Side-chain swaps in an antibody against a DUF6848 protein

The target was a DUF6848 domain-containing protein from Nitratidesulfovibrio, possibly a single domain of it. The site was largely helical and rich in arginine. All structures and outcomes here were computed from predicted interfaces, not measured.

Target: MSTTPKHSDDDTSTPETGGYATFEHSWTDRWADTEVSVSYRFRRPTPTHIKRMQATAHRNPAQAARALILDVIHPDDRATFQSDAETYPGIVTTMSAALIKAVGLGDLGN

Starting antibody Fv: VH: EVQLEQSGAELMKPGASVKISCKATGYTITDHMIEWIKQRPGHSLEWIGEIFAKLDVEYYNEKVKGKVTFTADASSNTAYMQLSSLTSEDSAVYYCARYGDWQYYWGQGTTLTVSS VL: DIELTQSPATLSVTPGDSVSLSCRASQSIDKNLHWYQQKSHESPRLLIKYASTLVSGIPSRFSGSGSGTDFTLSINSVETEDFGVYFCQQDYDAPLTFGGGTKLDIK

Antibody residues carry H: or L: for heavy or light chain and are numbered sequentially along each. Target residues have no prefix. Initially, CDR-L3 lay along T46, P47, T48 and K51, while H:E35 and H:E50 formed salt bridges with R52. CDR-H2 reached T56 through L70, and CDR-H3 met P75. Each round began from the best design so far, called the template.

Round 1. With H:W102Y in CDR-H3 and L:A94I in CDR-L3, predicted affinity rose. Tyrosine packed on P75 as tryptophan had. Isoleucine kept alanine's contacts and added packing on K51, whose long hydrocarbon stem suits a nonpolar neighbor. That may have outweighed CDR-H2's lost contacts with R52, R59 and L70, though neither swap was tested alone. Both entered the template.

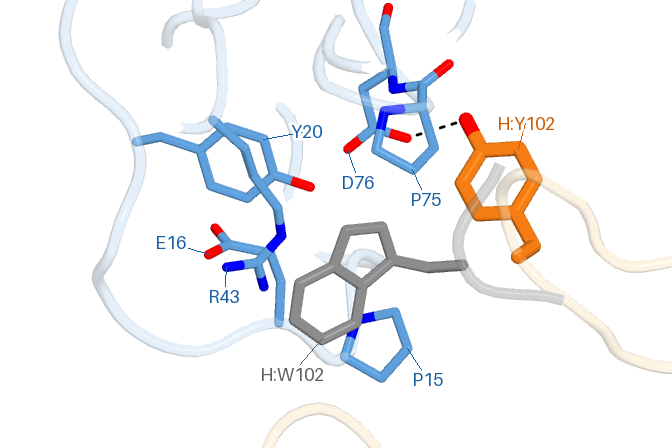
H:W102Y near target Y20, P75 and D76, with the old side chain gray, the new one orange and target residues blue. Dashes in these pictures mark polar contacts in a single prediction; the text counts only contacts that most of the models share.

Round 2. The pair H:L55M and L:D91V scored below the template. The pose shifted, and position 55 in CDR-H2 traded nonpolar A67 and L70 for the more polar T56 and Q63. In CDR-L3, valine lacked the backbone hydrogen bond that aspartate had made to T48. Either change could have been responsible, and both were dropped.

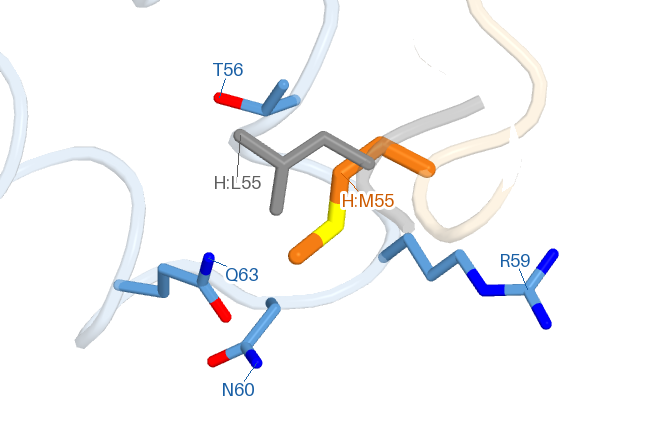
H:L55M near T56, R59 and Q63, with the old binder laid onto the new pose.

Round 3. Combining H:F52H with H:Y102F left predicted affinity about level. Phenylalanine 52 in CDR-H2 had only grazed R78, and histidine found no lasting partner. At 102, the ring still rested on P75, suggesting that the hydroxyl mattered little in this pose. The template stood.

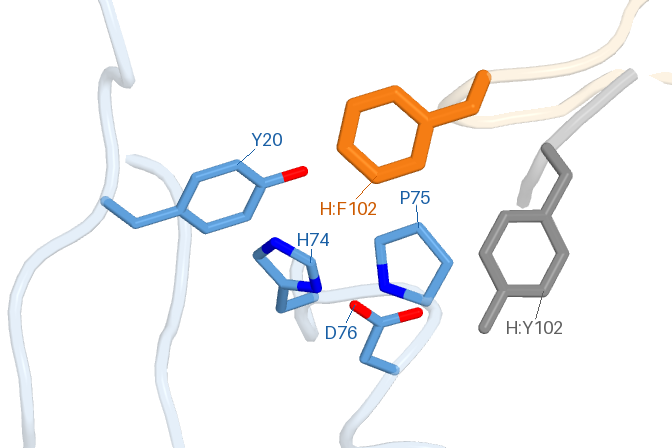
H:Y102F beside Y20, P75 and D76.

Round 4. H:H32Y and L:I94L together scored much like the template and were not kept. In CDR-H1, tyrosine turned a glancing contact with R78 into packing, and the H:D56 backbone gained hydrogen bonds to T56 and R59, without evident benefit. Leucine, an isomer of isoleucine, preserved the contacts with T48 and K51.

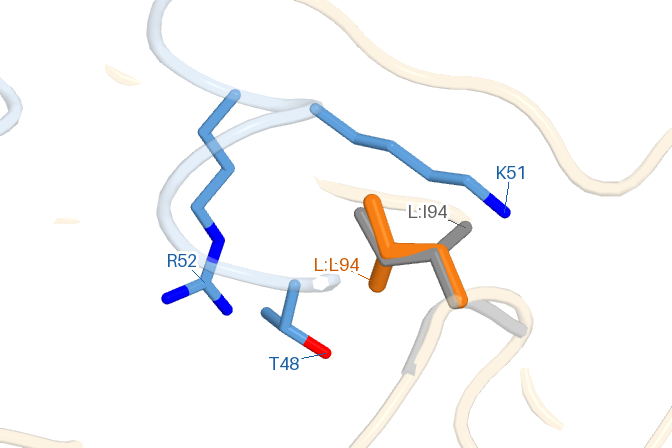
L:I94L beside T48, K51 and R52.

Round 5. The calculation was indifferent to H:V57I with H:Y102W. In a shifted pose, the longer isoleucine in CDR-H2 packed on R52 and T56, where valine had made only faint contacts. Tryptophan left P75 and merely brushed Y20. Gain and loss may have cancelled, and the template was unchanged.

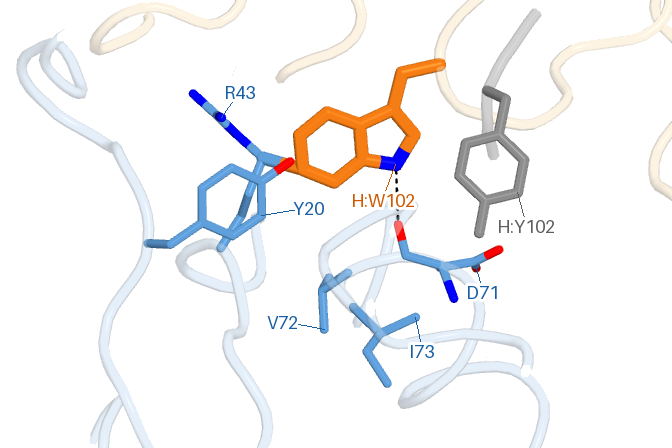
H:Y102W near Y20, R43 and D71, with the old binder laid onto the new pose.

Round 6. A design carrying H:M33W and H:I34L, both in CDR-H1, was predicted to bind more tightly. Tryptophan packed on R52 as methionine had, but its broad ring plausibly suited arginine's flat, charged group better. The pose moved, adding backbone hydrogen bonds from H:L55 and H:D56 to R59, while L:I94 lost its packing on K51. Neither residue at 34 held a target contact, though an indirect effect remained possible. Both swaps were carried forward.

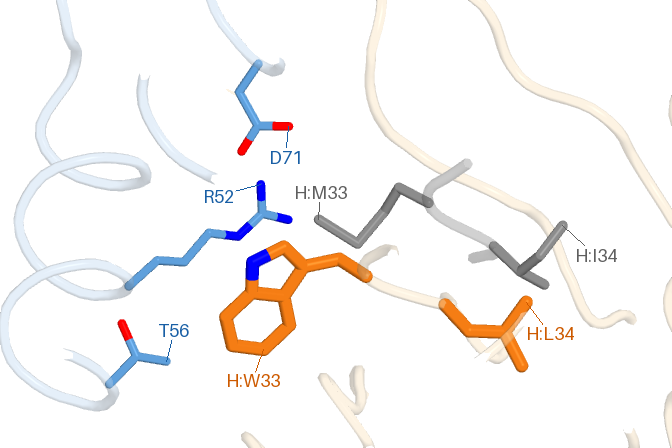
H:M33W and H:I34L, shown with R52, T56 and D71.

Round 7. L:D91T made no real difference to predicted affinity. Threonine kept the hydrogen bond to T48, which came from the antibody's backbone, so the negative charge appeared dispensable. The template retained aspartate.

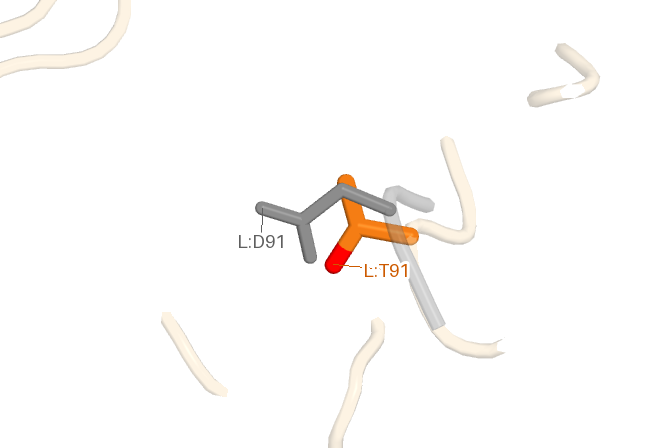
L:D91T, with no target residue close enough to be drawn.

Round 8. H:V57L scored about even with the template. Valine had packed on A55, T56 and R59, whereas leucine met T56, Q63 and A64 in a shifted pose. H:W33 gained a hydrogen bond to D71, but others to K51 and R59 disappeared. The extra bulk seemed only to redistribute contacts, and valine stayed.

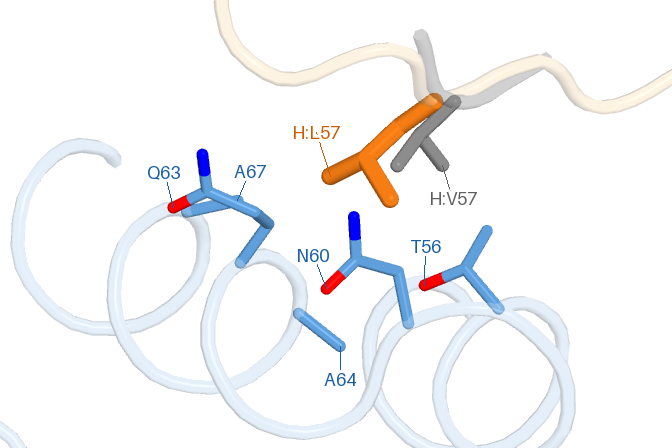
H:V57L near T56, Q63 and A64, with the old binder laid onto the new pose.

Round 9. H:F52N was favored by the calculation. Phenylalanine had packed on A67, while asparagine made no lasting target contact. As the pose shifted, H:L55 took up packing on A67, and hydrogen bonds formed from H:W33 to D71 and from H:Y102 to D76. Removing the ring may have let these neighbors settle. Histidine, still a ring, had brought no gain in round 3, albeit with another swap and template. Asparagine joined the template.

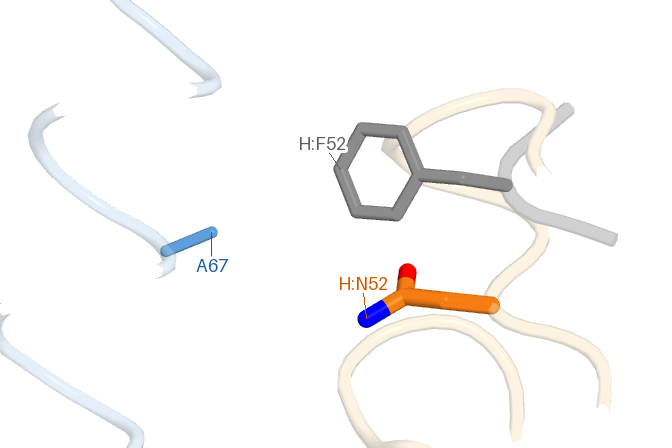
H:F52N beside A67.

Round 10. Predicted affinity held steady with H:D101G and L:I94V. In CDR-H3, glycine gave up aspartate's salt bridge with R78 and most of its contact with P75. The shorter valine still packed on T48 but no longer on K51, and the pose shifted. The contacts did not explain why these losses cost so little. Neither swap was adopted.

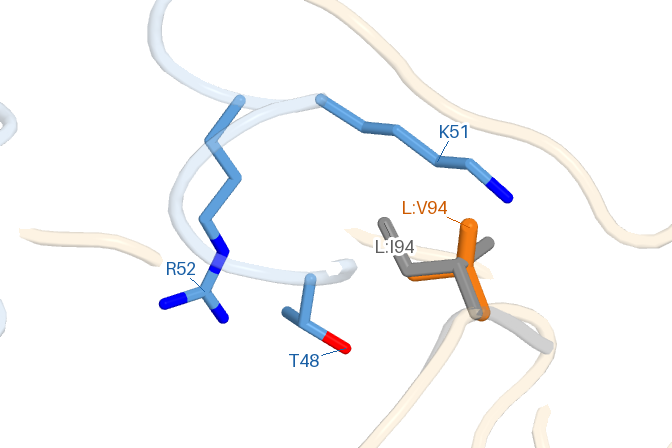
L:I94V beside T48, K51 and R52.

Round 11. L:K49R in the framework and L:S56D in CDR-L2 were neutral in the calculation. Neither original residue had a lasting target contact, nor did the new aspartate. Arginine brought its positive charge close to that of R43, offering no obvious advantage. The template remained.

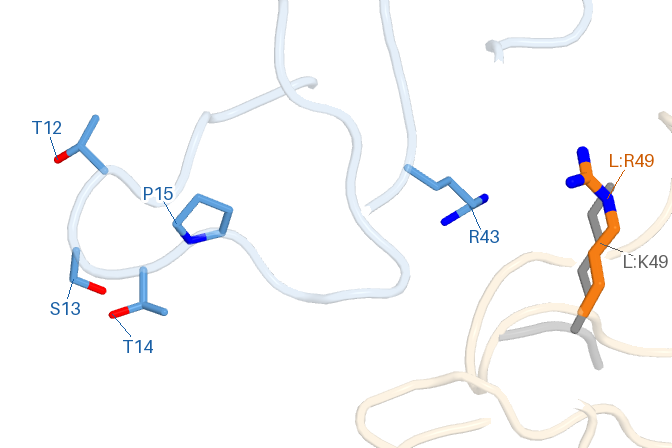
L:K49R near P15 and R43.

Round 12. With L:I94A and L:P95V, predicted affinity fell sharply. No reliable pose emerged to compare with isoleucine's contacts at T48 and K51. Proline had no lasting target contact, but its ring restricts the backbone and may have shaped CDR-L3. Alanine had supported a pose in the starting design, making proline's loss the likelier cause, although it was not isolated. The pair was discarded.

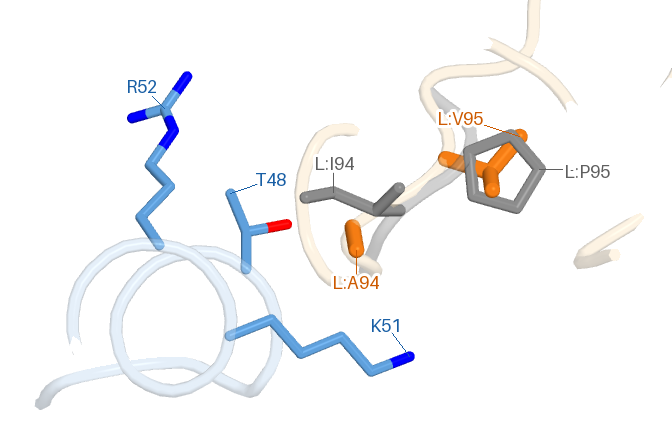
L:I94A and L:P95V near T48, K51 and R52, with the variant laid onto the earlier design's pose.

Round 13. L:Y92T was predicted to bind far more weakly. Tyrosine had packed on T46 and P47 and made a backbone hydrogen bond to T46. Threonine lost these, keeping only the bonds to T48, and the heavy chain's hydrogen bonds to D71 and D76 also vanished. An aromatic face fits well against proline, and here it probably steadied the whole interface. Tyrosine stayed.

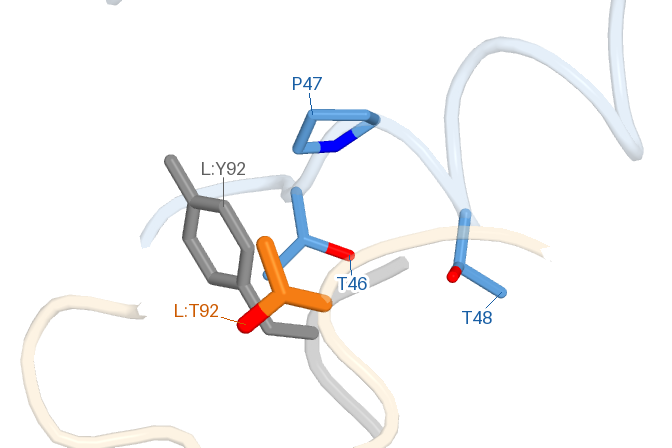
L:Y92T beside T46, P47 and T48.

Round 14. H:D101G with L:S52T produced a near tie in the calculation. Position 52 in CDR-L2 had no lasting target contact as either residue. Glycine again removed the R78 salt bridge, suggesting that it contributed little, perhaps because pairing charges barely repays the cost of shedding their water. The template was retained.

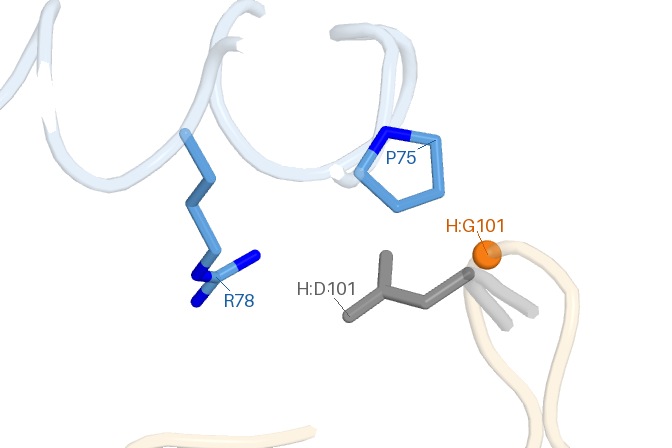
H:D101G beside P75 and R78.

Round 15. The calculation strongly disfavored L:V55A with L:Y92A, and no dependable pose was found. Valine in CDR-L2 had held no target contact, whereas alanine at 92 removed the ring that covered T46 and P47. Round 13 suggested that this loss could suffice, though a contribution from L:V55A was not excluded. Both were dropped.

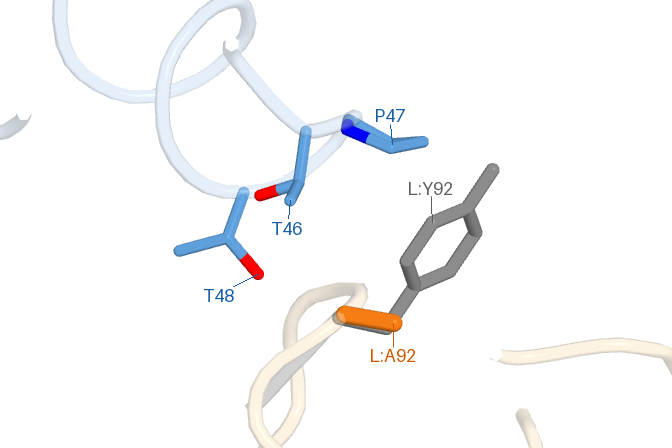
L:Y92A near T46, P47 and T48, with the variant laid onto the earlier design's pose.

The best design was the template from round 9, carrying H:M33W, H:I34L, H:F52N, H:W102Y and L:A94I. It was predicted to bind far better than the starting antibody, with moderate confidence in its modelled interface.

Final design: VH: EVQLEQSGAELMKPGASVKISCKATGYTITDHWLEWIKQRPGHSLEWIGEINAKLDVEYYNEKVKGKVTFTADASSNTAYMQLSSLTSEDSAVYYCARYGDYQYYWGQGTTLTVSS VL: DIELTQSPATLSVTPGDSVSLSCRASQSIDKNLHWYQQKSHESPRLLIKYASTLVSGIPSRFSGSGSGTDFTLSINSVETEDFGVYFCQQDYDIPLTFGGGTKLDIK

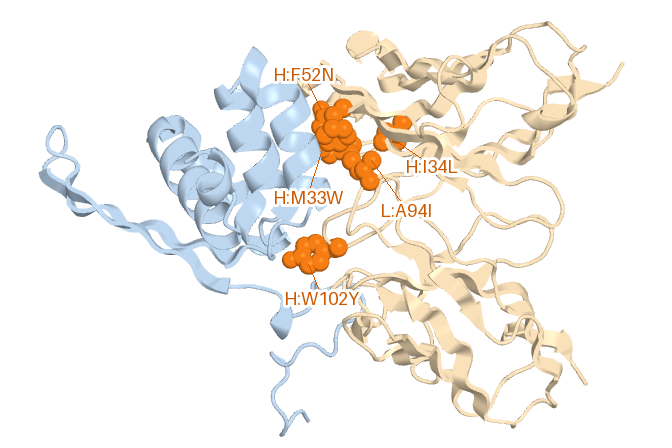
The final complex, with the target pale blue, the antibody pale orange and side chains that differ from the start as orange spheres.

Against this target, the predictions favored a CDR-L3 whose backbone bonded to T48, with an aromatic L:Y92 over T46 and P47, acidic L:D93 beside K51 and a branched nonpolar residue at L:94. Around R52, the favored design placed H:W33 and the acidic H:E35 and H:E50, although the acids were never varied. It also had a small polar residue at H:52, leucine at H:55 against A67 and an aromatic ring at H:102 on P75. The charges at L:91 and H:101 seemed optional, and extra bulk at H:57 brought no predicted gain. Above all, the predictions argued against shrinking L:Y92 and, less certainly, against replacing L:P95.